# Reshaping a nanobody against a Microvirga hemerythrin domain protein

The target is a hemerythrin domain-containing protein from Microvirga: MSRIPVNKTAALSQSDCGALTTETQRVLAVLSEVEACYESDRECLKGWSGPEAIKVRLVEHLDAHHAQEREPLVQRLADLHQQITTASMIQRLRSLQH

The starting binder is a nanobody, numbered sequentially along its chain: QVQLVESGGGLVQPGGSLRLSCAASGFTISDNRMSWVRQAPGEGFEWVSSINPFGNTVDGDSAKGRFTTSRDDAKNTLYLQMSNLQPEDTGVYYCATTRYSSDHGPTYSWGQGTQVTVSS

Every structure and outcome here is a model's prediction, not a measurement.

## CDR2 and CDR3 along the target's helices

What does V58D do in the binder's CDR2? The design ranks far lower. Val58 rests against the target's Ala36, Cys37 and Ser40, whereas with aspartate the model finds no reliable way to dock the binder. Covering these small side chains with a carboxylate probably costs more in lost hydration than it returns. The starting design remains the incumbent.

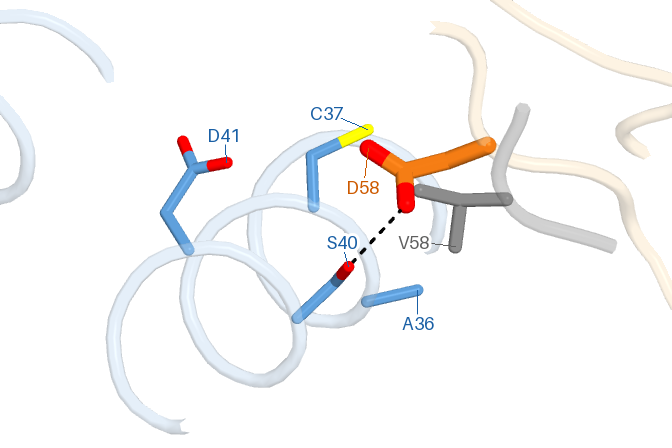
V58D near the target's Ala36, Cys37, Ser40 and Asp41, with the old side chain gray, the new one orange and target residues blue. These views use one predicted model apiece and draw its polar contacts as dashes; some don't hold up in repeat predictions, and the text doesn't count them.

How does Y100N fare in CDR3? The calculation strongly disfavors it. The binder's Tyr100 lies against the target's Glu69, and the asparagine version has no dependable placement. A short, polar amide may be a poor substitute for the ring's nonpolar surface.

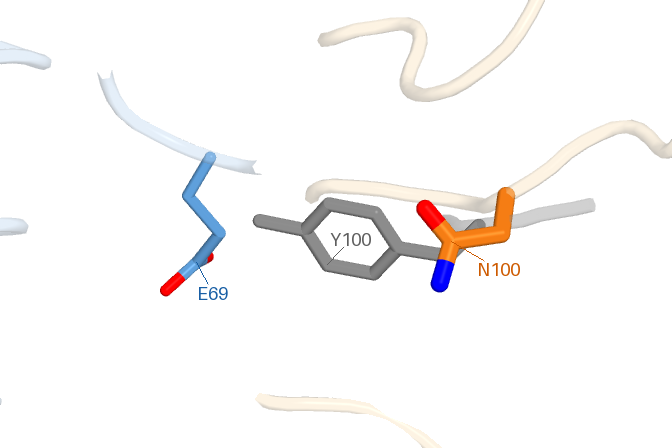
Y100N beside the target's Glu69.

## CDR1 and the target's glutamates

What happens with R33N in CDR1? The binder becomes much less likely to bind, by the model. Its Arg33 forms salt bridges to the target's Glu33 and Glu69 and also touches Cys37. Asparagine has neither the charge nor the reach for that job, which may be why no convincing complex emerges.

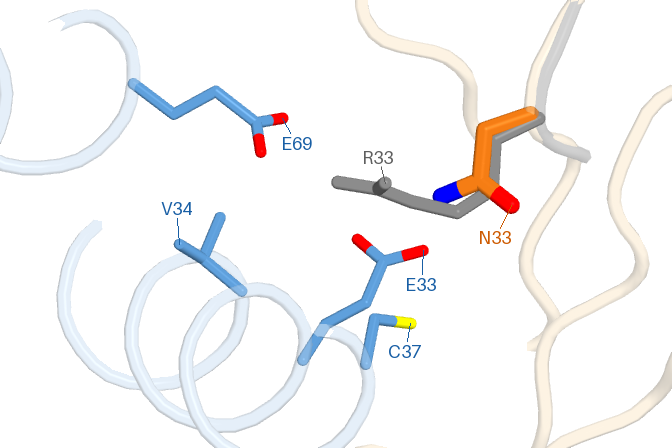
R33N overlaid on the earlier pose, with the target's Glu33, Val34, Cys37 and Glu69.

And a larger replacement, R33Y? This too is a far poorer predicted binder, with an uncertain docking position. Tyrosine offers bulk and a hydroxyl but cannot form salt bridges. Together, these swaps suggest that the target's glutamates need a positive partner.

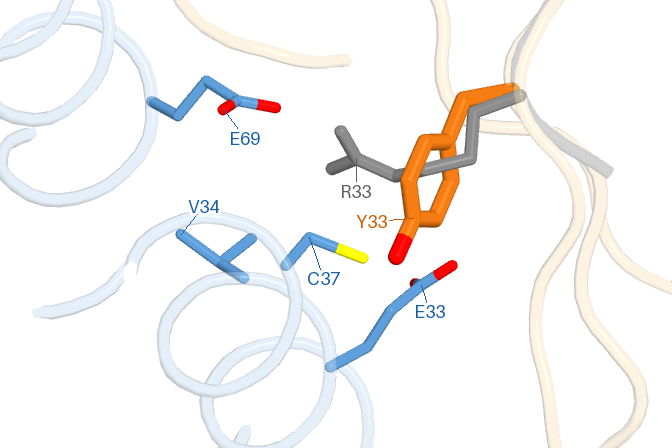
R33Y overlaid on the earlier pose, with the target's Glu33, Val34, Cys37 and Glu69.

## The surface around the target's Glu33 and Cys37

What about V58N, back in CDR2? The modelled interface deteriorates sharply. Valine's fit against the target's Ala36, Cys37 and Ser40 gives way to a complex the model cannot settle on. Asparagine is neutral, so aspartate's charge seems unlikely to be the whole problem here.

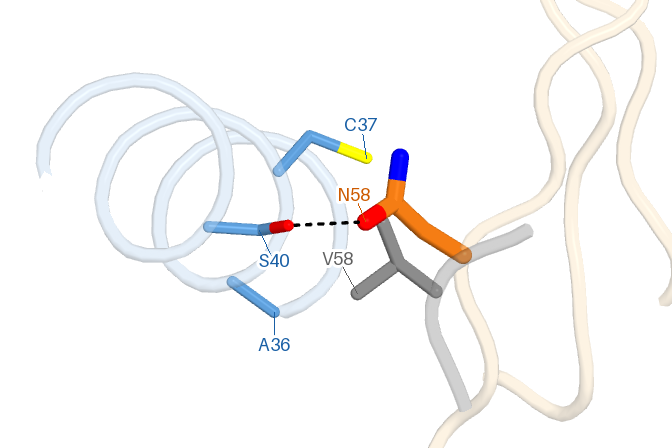
V58N with the target's Ala36, Cys37 and Ser40.

How does the model respond to S50G, also in CDR2? It ranks the design far below the incumbent. The binder's Ser50 sits against the target's Glu33 and hydrogen-bonds to it. Glycine removes that hydroxyl and may loosen the backbone, and no trustworthy pose results.

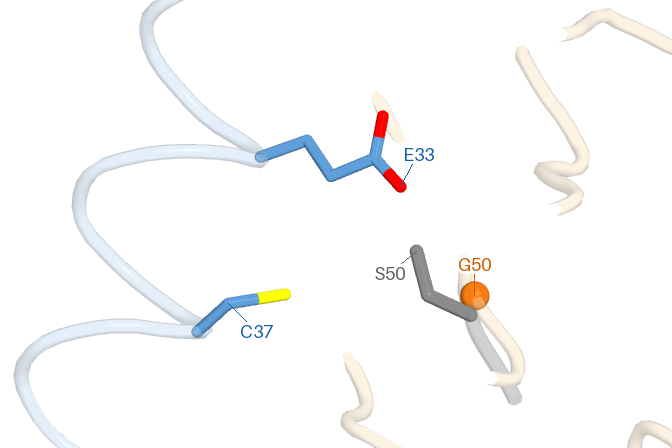
S50G with the target's Glu33 and Cys37.

What does S35G do at the end of CDR1? It is heavily disfavored by the calculation. The binder's Ser35 supplies another hydrogen bond to the target's Glu33, and without it the docking is again uncertain. A carboxylate enclosed by an interface usually needs donors to replace water, and both serines plausibly serve that purpose.

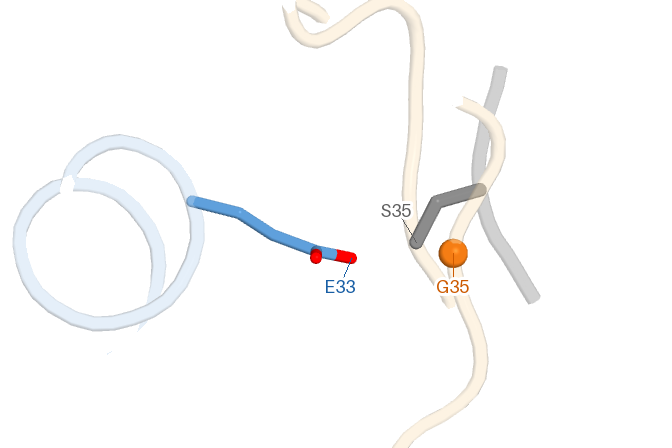
S35G beside the target's Glu33.

Where does V58S land? Far down the ranking. Serine is small enough that crowding the target's Ala36, Cys37 and Ser40 is unlikely, yet the model cannot place this binder reliably. Three polar replacements have now fared alike, pointing to valine's hydrophobic surface as the useful feature.

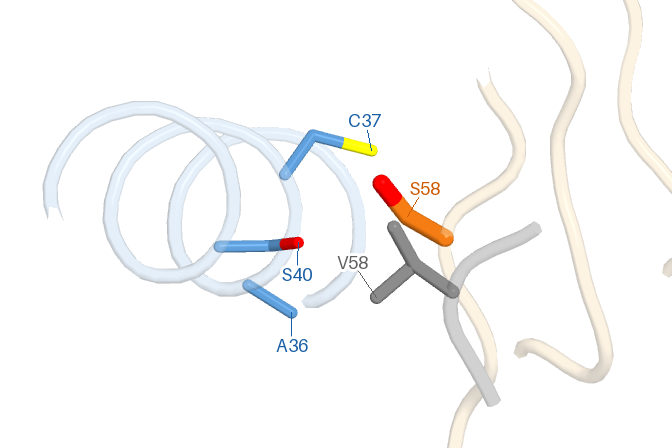
V58S with the target's Ala36, Cys37 and Ser40.

What comes of adding a methyl group with S50T? The result is a much poorer predicted binder. Thr50 keeps serine's contact and hydrogen bond with the target's Glu33 and even reaches Cys37, but the binder's Arg33 loses its salt bridge to Glu33. The methyl may disturb a tightly arranged network, so position 50 seems to need both a hydroxyl and a small size. The starting design is still the incumbent.

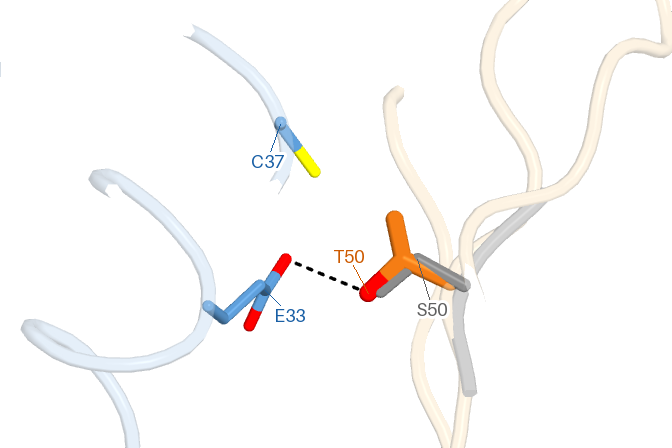
S50T with the target's Glu33 and Cys37.

## CDR3 and the helix carrying the target's Leu73

How does P106I fare in CDR3? The design ranks higher. The binder's Pro106 touches only the target's Pro72, while isoleucine also reaches Leu73 and Arg76. Nearby, the binder's Tyr108 gains a contact and a hydrogen bond with the target's Glu23. A branched hydrocarbon suits leucine and the aliphatic stem of arginine, and removing proline may also let the loop resettle. The P106I design becomes the incumbent.

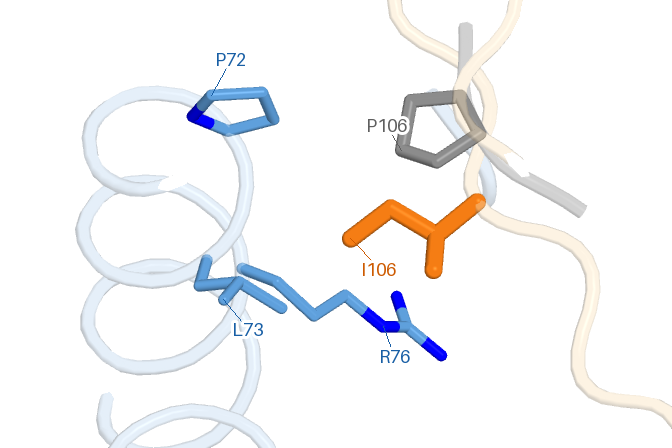
P106I with the target's Pro72, Leu73 and Arg76, the old binder overlaid on the new pose.

What does Y100Q do on this background? The modelled interface deteriorates badly. In the incumbent, Tyr100 covers the target's Glu69, Pro72 and Leu73, but glutamine makes no lasting contact. The binder shifts, its Ile106 trading the target's Leu73 and Arg76 for Glu69, and its Thr98 leaving the target's Val30. As with asparagine, an amide seems ill suited to this largely nonpolar patch.

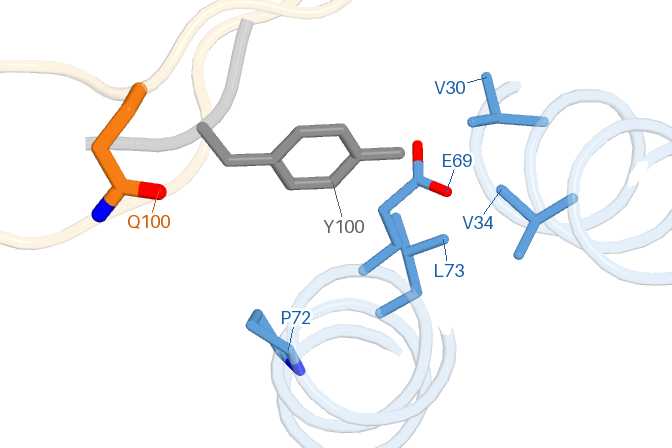
Y100Q with the target's Val30, Val34, Glu69, Pro72 and Leu73.

What about Y108R, further along CDR3? By the model, it is far less likely to bind. Tyr108 hydrogen-bonds to the target's Glu23 and lies along Arg26 and Val30. Arginine keeps only Val30 of these and forms a salt bridge with the target's Glu33. The pose moves, taking the binder's Tyr100 off Glu69 and Leu73 and its Thr98 off Val30. The new charge pair apparently cannot repay that disruption.

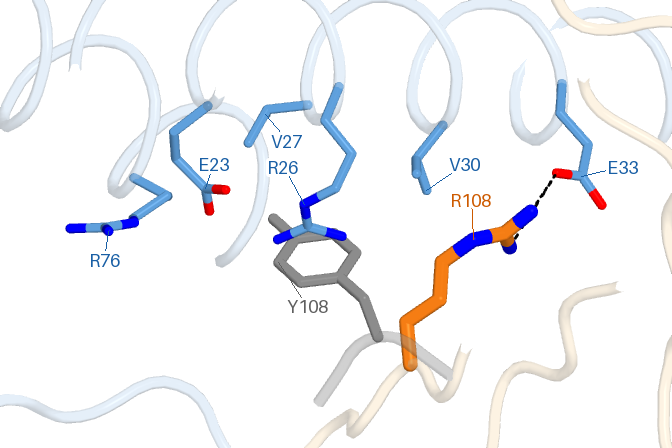
Y108R with the target's Glu23, Arg26, Val27, Val30, Glu33 and Arg76.

## Between CDR1 and CDR3

How does S35G behave with Ile106 in place? Once more it ranks far lower. Serine's hydrogen bond to the target's Glu33 shrinks to a glancing touch, and the binder repositions. Its Tyr100 leaves Glu69, and both Tyr100 and Ile106 leave Leu73, although Tyr108 picks that residue up. This small hydroxyl appears to help keep the wider interface in register.

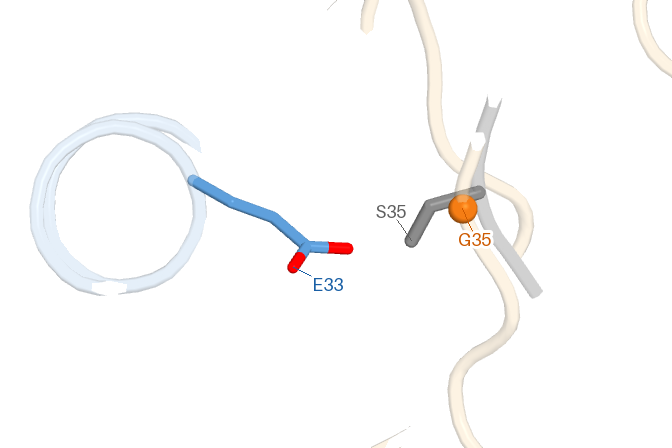
S35G in the Ile106 design, beside the target's Glu33.

What happens with Y100V in CDR3? The calculation favors it over the incumbent. Valine meets the same target residues as tyrosine: Glu69, Pro72 and Leu73. Elsewhere, the binder's Phe45 leaves the target's Thr22, Ile106 leaves Pro72, and Tyr108 leaves Val30, so the contacts alone do not explain the gain. A compact hydrophobe may simply fit more comfortably. The incumbent now carries P106I and Y100V.

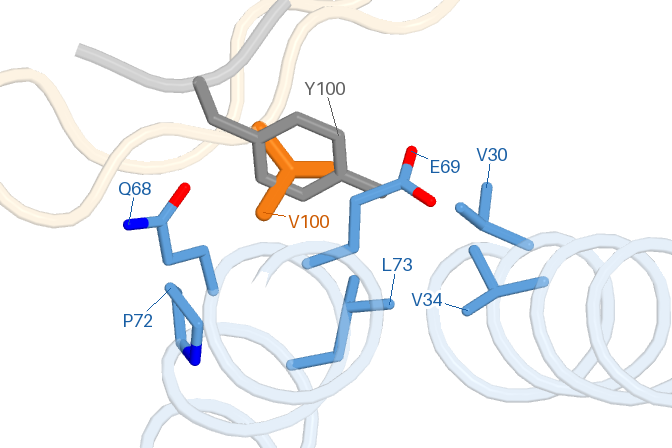
Y100V with the target's Val30, Val34, Gln68, Glu69, Pro72 and Leu73.

And V100W at the same position? It makes a far poorer predicted binder. Of valine's partners on the target, tryptophan retains only Pro72. The pose shifts, and the binder's Ile106 loses Arg76, despite some contacts gained elsewhere. Being hydrophobic is apparently not enough, and the double ring is probably too bulky.

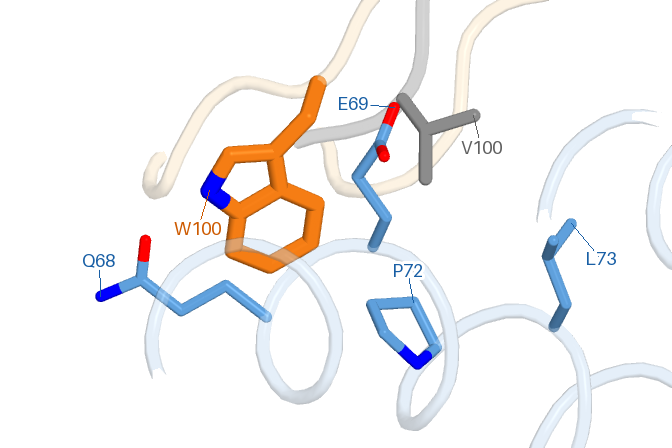
V100W with the target's Gln68, Glu69, Pro72 and Leu73.

How does R33Y fare alongside the two CDR3 swaps? It is again strongly disfavored by the calculation. The binder's Arg33 still bridges the target's Glu33 and Glu69 in the incumbent, and the tyrosine version yields no credible pose. The changes in CDR3 do not seem to make that positive charge dispensable.

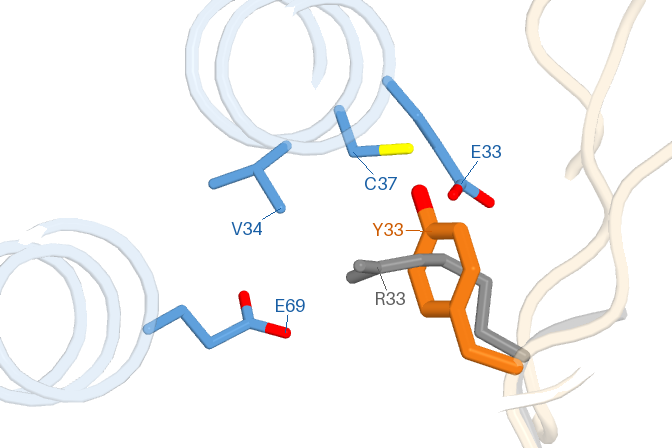
R33Y overlaid on the incumbent's pose, with the target's Glu33, Val34, Cys37 and Glu69.

## CDR3 from the target's Val30 to Arg76

What does T98M do at the base of CDR3? The modelled interface deteriorates greatly. The binder's Thr98 touches the target's Val30, whereas the longer methionine extends to Val34 and Glu69. The binder's Val100 loses Pro72 and Leu73, and its Arg33 fits less closely against the target's Glu33. A few contacts appear elsewhere, but methionine seems to crowd its neighbors out of useful positions.

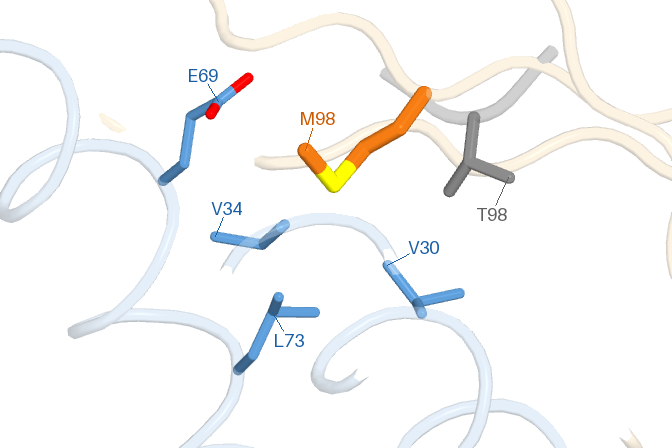
T98M with the target's Val30, Val34, Glu69 and Leu73.

What comes of I106N? The design falls far below the incumbent in rank. Isoleucine leans on the target's Leu73 and Arg76, while asparagine leaves the docking unresolved. The two are similar in size, so the loss of nonpolar surface is the likelier cause.

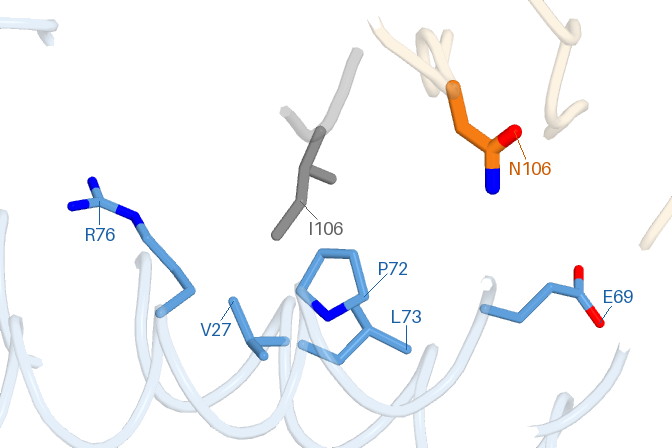
I106N overlaid on the earlier pose, with the target's Val27, Glu69, Pro72, Leu73 and Arg76.

And I106T, another branched side chain? The model judges it much less likely to bind. Threonine gives up the target's Leu73 and Arg76, instead touching Pro72 and hydrogen-bonding to the backbone of Gln68. The binder's Arg33 and Ser50 fit less snugly against the target's Glu33, and its Thr98 loses Val30. Branching alone seems insufficient, and the new hydrogen bond may draw the loop away from its nonpolar partners.

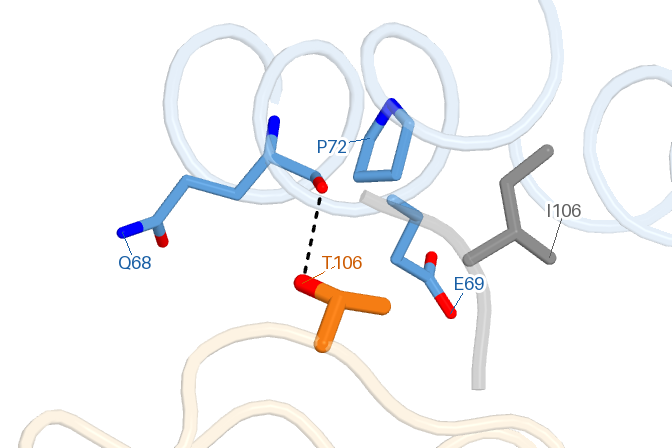
I106T with the target's Gln68, Glu69 and Pro72, the old binder overlaid on the new pose.

## What this target wants

The best design overall carries Y100V and P106I. It ranks far above the start, and the model is confident in its interface.

Its sequence is: QVQLVESGGGLVQPGGSLRLSCAASGFTISDNRMSWVRQAPGEGFEWVSSINPFGNTVDGDSAKGRFTTSRDDAKNTLYLQMSNLQPEDTGVYYCATTRVSSDHGITYSWGQGTQVTVSS

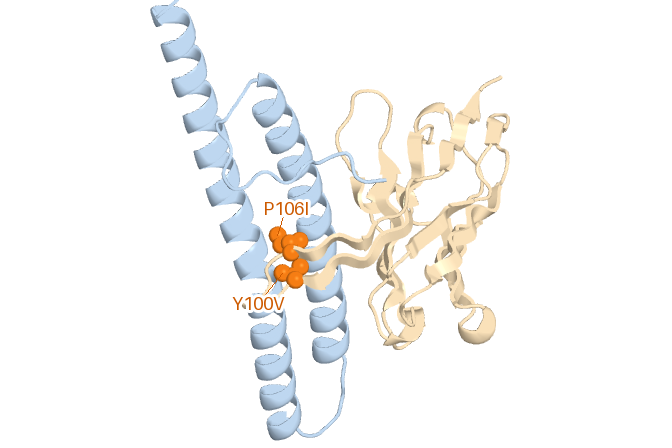
The final complex, with the target pale blue, the binder pale orange, and the Y100V and P106I side chains as orange spheres.

The predictions favor a precise polar center. The binder needs a long, positive side chain, Arg33, to pair with the target's Glu33 and Glu69, and a small hydroxyl, Ser50, to hydrogen-bond with Glu33. Ser35 is also worth keeping: glycine there is disfavored on both backgrounds tried, although the serine's hydrogen bond is not evident in the final model.

Around that center, the calculation prefers branched hydrophobes of modest size. The binder's Val58 covers the target's Ala36, Cys37 and Ser40, Val100 covers Glu69, Pro72 and Leu73, and Ile106 covers Leu73 and Arg76. The binder's short Thr98 suits the target's Val30, and Tyr108 offers a ring to Arg26 and a hydrogen bond to Glu23. The binder's framework residues Phe45, Trp47 and Trp110 add aromatic contacts, though no swap tests them.

The predictions argue against polar side chains at binder positions 58 and 106, amides or tryptophan at 100, extra bulk at 50 or 98, arginine at 108, and loss of the charge at 33. In these models, a new hydrogen bond or salt bridge is a poor bargain when it unsettles the contacts around it.